Shaping a helical minibinder against a fungal Rab-GAP TBC domain

A tryptophan, the largest of the amino acid side chains, sits in a helical patch of this fungal Rab-GAP TBC domain-containing protein, among a phenylalanine, methionines and charged residues. Facing it is a 67-residue minibinder. All structures and binding changes here come from computation, not from lab measurement.

The target sequence: MSNTISIKNPQAVRSNSSSETNGLSGSPGRPKSAESKMLGDVAELNSKAIRFKKFEALLECAVVDMEQLKKLSWMGVPEEIRHTVWKLLMGYLPSNSKSRDDILKKKRGEYLEYVHQQFFEGKSSLDQALVHQIHIDILRTNASIPLYQNTIIQESLERILYIWAIRHPASGYVQGINDLATPFFQVFLQSYVPLEDVERVDVLRISQDSLNEVESDTFWCLTRLLDGIQDNYTHAQPGIQRQIARLKELINRIDAQLYAHFQSEGVEFIQFAFRWMNCLLMRELPLKSTIRMWDSYQAEGIEGLSEFHLYVCAAFLVKWSAELKKMEFQDIIQFLQSCPTATWGDRDIELLLSEAFMWKSLFGSSPNHLKPS

The starting binder: NEEELKRLKSNLKIMEAILKKLEEELEKGDGDDEEDESKKEILEDIIEFVKEEKEEVEEEIEEEEEQ

Modelled complex:
């Protein structure tokens, strides 16, 4: 009955956000830089409106065509509807719109019951070592962004991670999972404050019911993500070790000179790539770039995500090949620990994704051990 | 500045490589094991994005060299 996938955000504002009058200034035969830029801006806004209408049409269907949704999402999801699209792509919301409200109510209720049992009836002994480990990690999670400096938000993320960890004892809590929660949390919270920058919002203006829904939805989507890469977070993290080995072989094929240089300098891939696999490059990228990257990751699907991430890591490393080949061991490690991505926007991440897609297209059907399992 | 120009030219080389490889892949797409209309459409969308980005970067390079 409820249209929870409906575009409740002001899509009319989005569709009419540009003024075409600005696109008409300029004289023929004069320097074209300003006029060319203005015409490009108008074309971009029109293209975004066309894309938004395509998503709108798809989401209004009684049953969403998930293959079409993945195709559209791969090139980027409009911010206004990303919260709904991600829930669909992660399999948290079903494609059949009739069952969504019941599923949301059930899953949110289940999560809030876990919270009640652990933290309110919780003379049950909270695992204090786990609580402490999660707390210190959360204090460092996206610490430059005001949203994640807020105690209410930190405590919400801590509950998510604690409950996930106790429900997955084969994995336990692993540093890195804290980062993976934040794209979901941010995207879902943004839908409750559609006219504001969620990173700077006054959290006290957000109702507790809304915060509870965001926390619940984040928990279930994070669980879906981690189930898809489960070997990464079981004891000894064998999934990450396999992915590092695959990256090493891929680099040897794509950029043999860089590979040989790393060998000659004594650089082992695990020295930098463990974090790249463990945190899905989130320690290397601005959070907004990660959110755009995850549109494409979720469009690849849970079973395709690990393989696509392999190619993203390869593209990321090769991006600095010329510079890295001039460096010695210490400089290589230092550079890869703080790659110059602080100013990356959507276009930068879309170029990275495009290169990754190229490599996947060339090598992803190979019959050798690079083939996804 | 000199570092910005290097970054732009490096990105331009990457874009040229992407276009070459993906346009070749598009031409080979008939009847192979990866016959998926959705994949072909993503491929075409990526090629169009990269072409547009290449034009933007070429304009930025020209502006930087005029400084």
């Amino acid at each position: 009955m409820s249209n929870t996938i409906s575009i409740k955000n002001p899509q009319a504002v989005r569709s009419n956000s540009s003024s075409e009058t600005n696109g008409l200034s300029g004289s023929p035969g004069r320097p074209k830089s300003a006029e060319s830029k203005m015409l490009g801006d108008v074309a971009e806004l029109n293209s975004k409106a066309i894309r938004f209408k395509k998503f709108e049409a798809l989401l209004e269907c009684a049953v969403v065509d998930m293959e079409q949704l993945k195709k559209l999402s791969w090139m980027g999801v409009p911010e206004e509807i990303r919260h709904t699209v991600w829930k669909l792509l992660m399999g948290y919301l079903p494609s059949n719109s009739k069952s969504r409200d019941d599923i949301l109510k059930k899953k949110r209720g289940e999560y809030l019951e876990y919270v009640h049992q652990q933290f309110f009836e919780g003379k049950s002994s909270l695992d204090q070592a786990l609580v402490h480990q999660i707390h210190i990690d959360i204090l460092r999670t996206n610490a430059s962004i005001p949203l994640y400096q807020n105690t209410i938000i930190q405590e919400s993320l801590e509950r998510i991670l604690y409950i996930w960890a106790i429900r997955h004892p084969a994995s336990g809590y692993v540093q890195g999972i804290n980062d993976l929660a934040t794209p979901f949390f941010q995207v879902f919270l943004q839908s409750y404050v559609p006219l504001e920058d969620v990173e700077r919002v006054d959290v006290l203006r957000i109702s507790q019911d809304s915060l509870n829904e965001v926390e619940s939805d984040t928990f279930w989507c994070l669980t879906r993500l981690l189930d898809g890469i489960q070997d990464n977070y079981t004891h000894a993290q064998p999934g990450i070790q396999r992915q590092i080995a695959r990256l090493k072989e891929l680099i040897n094929r794509i950029d043999a000179q860089l590979y040989a240089h790393f060998q000659s300098e004594g650089v082992e891939f695990i020295q930098f790539a463990f974090r790249w696999m463990n945190c899905l490059l989130m320690r290397e990228l601005p959070l907004k770039s990660t959110i755009r990257m995850w549109d494409s990751y979720q469009a690849e699907g849970i079973e395709g995500l690990s393989e696509f991430h392999l190619y993203v890591c390869a593209a990321f490393l090769v991006k600095w090949s010329a510079e890295l080949k001039k460096m010695e061991f210490q400089d290589i490690i230092q550079f890869l620990q703080s790659c110059p991505t602080a100013t990356w926007g959507d276009r930068d991440i879309e170029l990275l994704l495009s290169e990754a897609f190229m490599w996947k297209s060339l090598f992803g059907s190979s019959p050798n051990h690079l083939k996804p399992s | 500045n000199e570092e910005e120009l290097k970054r732009l030219k490096s990105n331009l080389k990457i874009m040229e490589a992407i276009l070459k490889k993906l346009e070749e892949e598009l031409e080979k797409g008939d009847g192979d094991d990866e016959e998926d209309e959705s994949k072909k459409e993503i491929l075409e969308d990526i090629i169009e994005f990269v072409k547009e980005e290449k034009e933007e970067v070429e304009e930025e390079i020209e502006e930087e060299e005029e400084q």

The binder's first helix lays Met15, Ile18 and Leu22 along the target's Leu351 to Met358 stretch. Its second helix sets Ile42 and Ile46 against the target's Trp74 and Phe357, with Glu41 and Glu53 pairing with target Lys71 and Arg347. Each variant edits the baseline, meaning the best design so far, which is initially this one.

1. Scoring of E41G with F49L against the target places the variant below the baseline. In the starting binder, second-helix Glu41 forms a salt bridge with target Lys71, and Phe49 rests on target Glu350. The variant yields no reliable pose to compare. Glycine gives up the charge and tends to destabilize helices, a plausible cost, but the smaller leucine could also contribute.

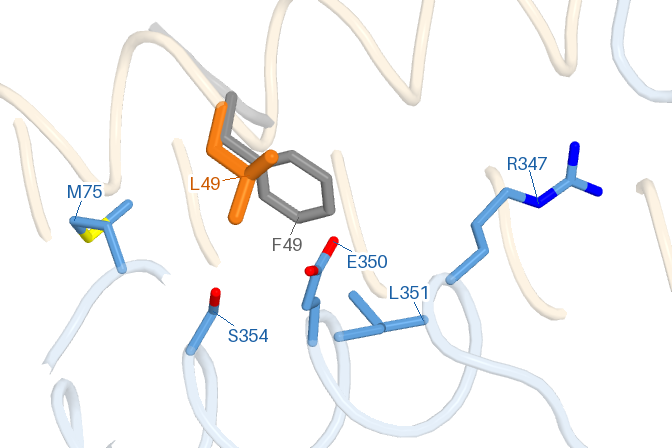
F49L near target Met75, Glu350 and Leu351, with the old side chain in gray, the new one in orange and target residues in blue. Throughout, dashed lines are the polar contacts of just the one model drawn; some don't hold up in repeat predictions, and the text doesn't count them.

2. With I42M and E63A, binding is expected to increase relative to the baseline. Ile42 touches the target's Lys71, Trp74 and Phe357; Met42 keeps the aromatics and lets go of the lysine. Binder Leu22 now reaches Phe357 too. Flexible, unbranched methionine may settle better between the rings, although the edit at 63, which removes a marginal contact with target Ser33, could play a part. Both edits enter the baseline.

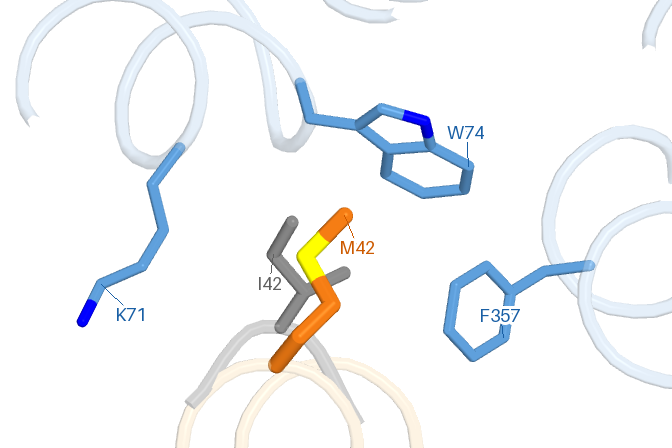
I42M beside target Lys71, Trp74 and Phe357.

3. The predicted affinity conferred by M42I and D45E trails that of the baseline. Locally, little changes: Ile42 still meets target Trp74 and Phe357, and Glu45 leans on target Met75 as the aspartate does. The pose moves, however, and the first helix loses Arg7's salt bridge to target Asp348, along with Asn11's contacts with target Lys319 and Leu351. Edits on one helix can apparently unsettle the other.

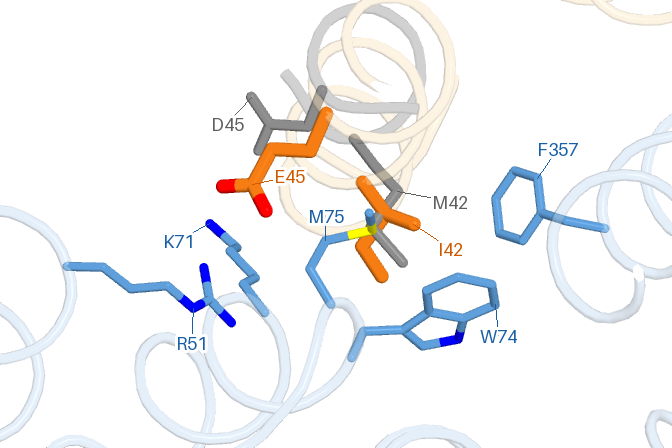
M42I and D45E with target Lys71, Trp74, Met75 and Phe357.

4. The M42F and I46V change seems to do nothing for predicted binding. The structure, though, is quite different. Both binder positions leave Trp74 and Phe357 for another hydrophobic patch on the target, around Ile270 and Phe274. This tie therefore says little about how either side chain suits the original site, and the baseline stays.

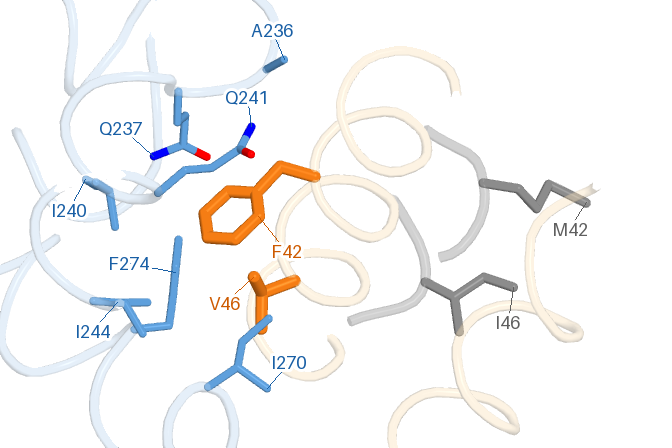
M42F and I46V near target Ile240, Ile270 and Phe274, with the old binder laid onto the new pose.

5. Scoring puts I18W with S38Q far below the baseline. Ile18, on the first helix, nestles against target Ser354, Glu355 and Met358, while Ser38 only grazes target Lys71. No dependable pose emerges for the variant. Tryptophan may simply be too bulky for such a closely packed position, though its effect is not separated from the glutamine's.

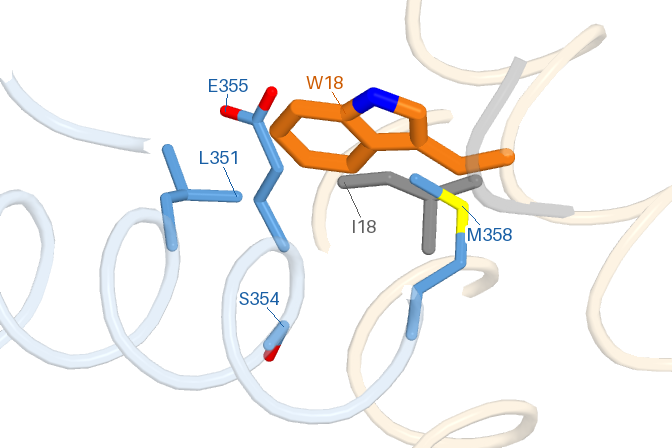
I18W among target Leu351, Ser354, Glu355 and Met358.

6. Once I18V and A63R are introduced, binding is expected to stay about level with the baseline. The shorter Val18 keeps target Glu355 and Met358 but no longer reaches Ser354, and position 63 has no lasting contact before or after. As the pose adjusts, binder Ile14 gains target Leu351, while Lys21 and Asp45 slip off target Leu362 and Met75. A small aliphatic residue looks acceptable at 18, but neither edit is kept.

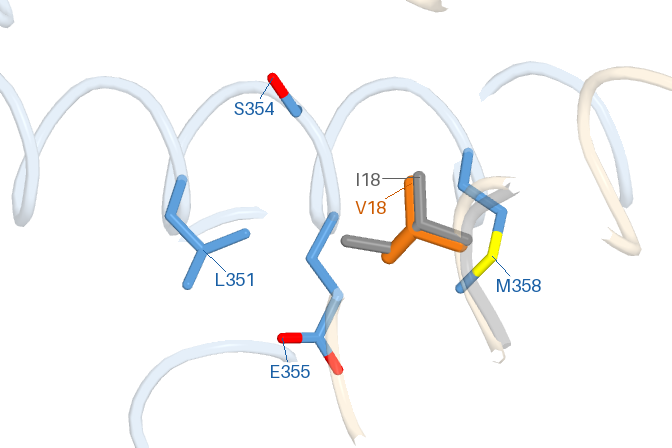
I18V among target Leu351, Ser354, Glu355 and Met358.

7. The modelled affinity with E41D and I46M roughly equals that of the baseline. Asp41, a carbon shorter than glutamate, loses the salt bridge and only brushes target Lys71. Met46 covers the same target residues as isoleucine: Trp74, Met75, Ser354 and Phe357. The binder shifts, gaining a hydrogen bond from Lys39 to the backbone of target Ser361 and losing the one from Asn11 to target Lys319. Such trades may cancel out, and the baseline stands.

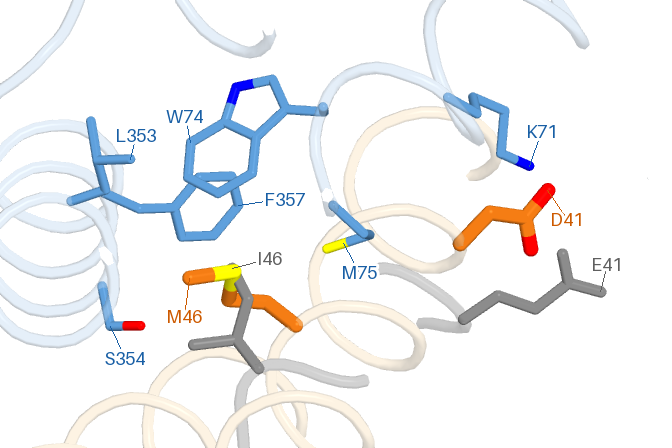
I46M and E41D with target Lys71, Trp74, Met75 and Phe357.

8. The I14E and E41H change seems to hurt predicted binding. Position 14, on the first helix, swaps packing on target Glu355 for a salt bridge with target Lys319, while His41 gives up the bridge to target Lys71. The shifted pose also costs Asn11 its hydrogen bond and brings binder Glu53 and Glu56 close to target Glu350 and Glu44, respectively. That repulsion may outweigh the new ion pair.

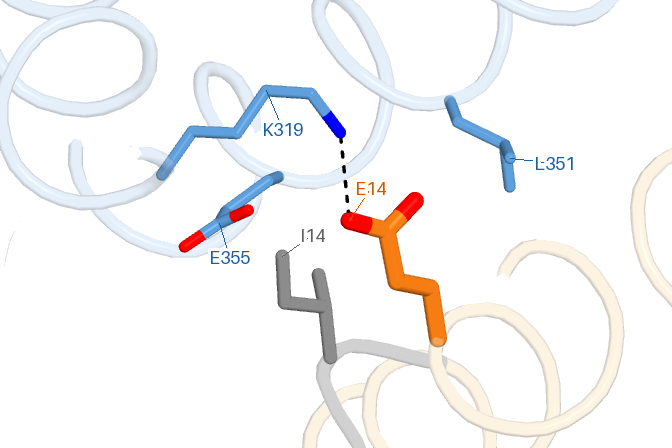
I14E near target Lys319, Leu351 and Glu355.

9. Scored against the target, M15L with L22N lands far below the baseline. Both positions belong to the first helix's hydrophobic face, with Met15 on target Leu351 and Leu22 on target Phe357 and Met358. The model cannot place the variant with confidence. Asparagine is the likelier culprit, since its polar amide would go unsatisfied against those greasy side chains, but neither edit is tested alone.

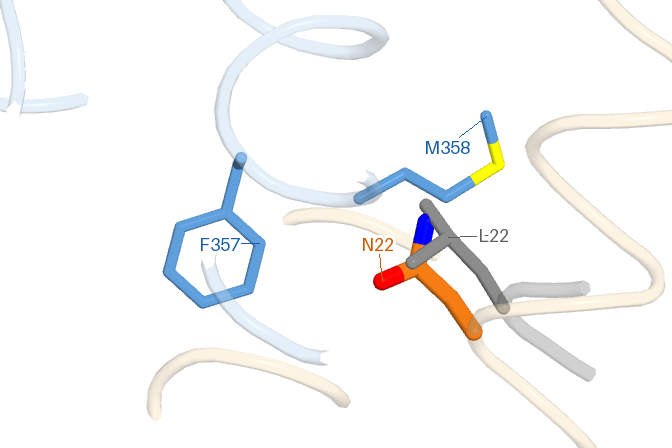
L22N facing target Phe357 and Met358.

10. With F49K and E56R, binding is expected to increase greatly over the baseline. Where Phe49 merely lies against target Glu350, Lys49 forms a salt bridge with it and also packs against target Met75. Lysine's hydrocarbon stem and charged tip seem well matched to this mixed surface. Position 56, previously without a stable partner, now rests its arginine on target Arg347 despite the like charge, and binder Ile14 gains target Leu351. The pair shares the credit and is carried forward.

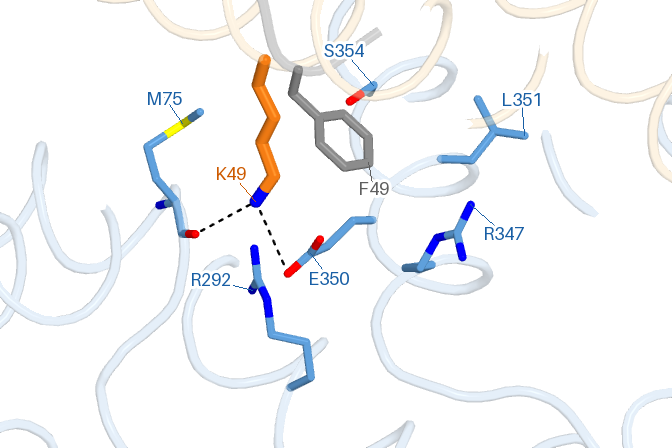
F49K with target Met75, Arg347 and Glu350.

11. The computed affinity with E34M and A63V about matches that of the baseline. Binder position 34 makes no regular contact as either glutamate or methionine. Val63 packs against target Ser33, which alanine only skims, and the pose moves. Extra hydrophobic bulk at these fringes appears to buy nothing, so the baseline is unchanged.

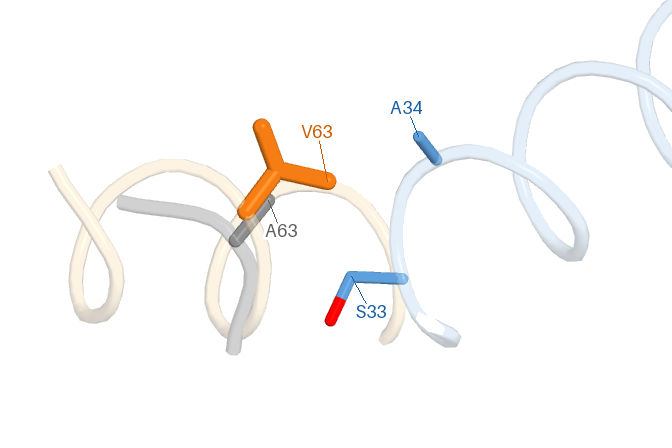
A63V next to target Ser33 and Ala34.

12. The M42I and E59K change seems to hurt predicted binding badly. Ile42 retains target Trp74 and Phe357, and Lys59 loses only a faint touch on target Ser36. Elsewhere, binder Leu22 comes off Phe357 and binder Glu60 loses its salt bridge to target Arg347, though positions 41 and 46 gain some packing. These contacts do not fully explain so large a drop. Still, both variants that restore Ile42 fall behind, which suggests that methionine fits better.

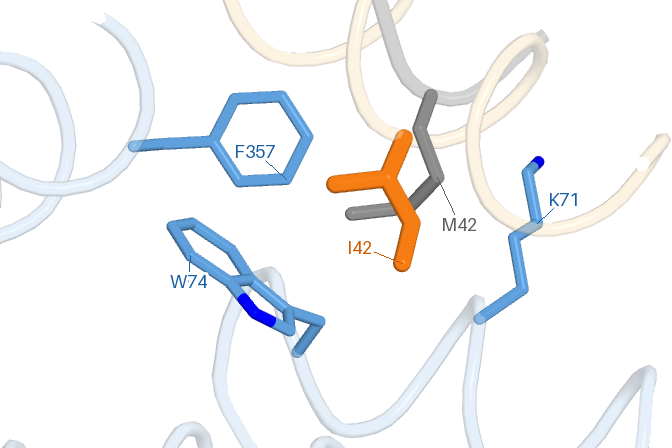
M42I beside target Lys71, Trp74 and Phe357.

13. Scoring of K49E with E66S places the variant below the baseline. Glu49 still lies on target Met75, but the salt bridge to target Glu350 becomes a meeting of like charges. Binder Met15, Asp45 and Arg56 also lose packing. Since the edit at 66 removes only a glancing contact with target Ser33, the charge reversal is the more likely cause.

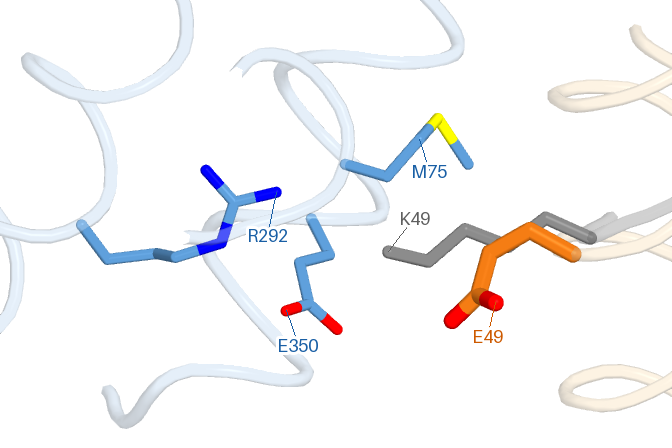
K49E near target Met75, Arg292 and Glu350.

14. Once E25V and I46V are made, binding is expected to rise above the baseline. On the first helix, Glu25 brushes target Ser361 and Leu362, and Val25 brushes only the leucine. Val46 holds target Trp74 and Phe357 but releases Met75, as does neighbouring binder Asp45. With nothing gained, the contacts do not account for the improvement. Both edits are kept.

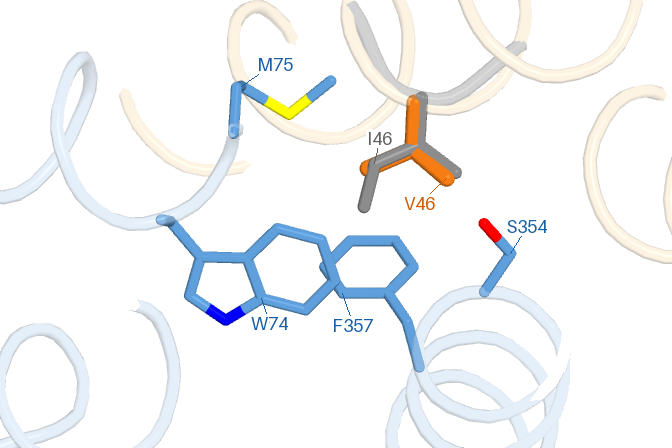
I46V with target Trp74, Met75, Ser354 and Phe357.

The best design overall carries E25V, I42M, I46V, F49K, E56R and E63A. It is predicted to bind far better than the starting design, with a confidently modelled interface.

Its sequence: NEEELKRLKSNLKIMEAILKKLEEVLEKGDGDDEEDESKKEMLEDVIEKVKEEKERVEEEIEAEEEQ

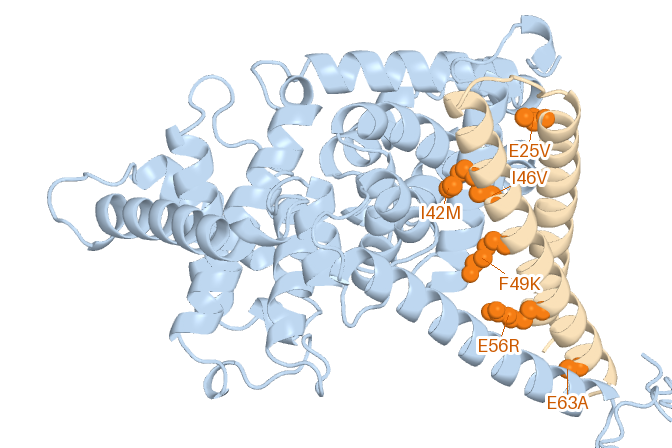
The final complex, with the target in pale blue, the binder in pale orange and side chains that differ from the start as orange spheres.

For this target, the predictions favor a hydrophobic centre with matched charges around it. On the second helix, that means methionine at 42 and an aliphatic residue such as valine at 46, both against target Trp74 and Phe357. On the first, it means nonpolar side chains at 14, 15, 18 and 22 along the target's Leu351 to Met358 stretch, with isoleucine or valine at 18.

Around the edge, the favored arrangement has binder Lys49 meeting target Glu350, Arg56 meeting target Glu44, and Arg7 meeting target Asp348. Binder Glu53 and Glu60 pair with target Arg347, and Glu41 with target Lys71, although that last bridge appears dispensable. Because the edits come in pairs, the warnings are inferences: the predictions disfavor a bulky ring at 18, a polar residue at 22, isoleucine at 42, glycine at 41, and glutamate at 14 or 49.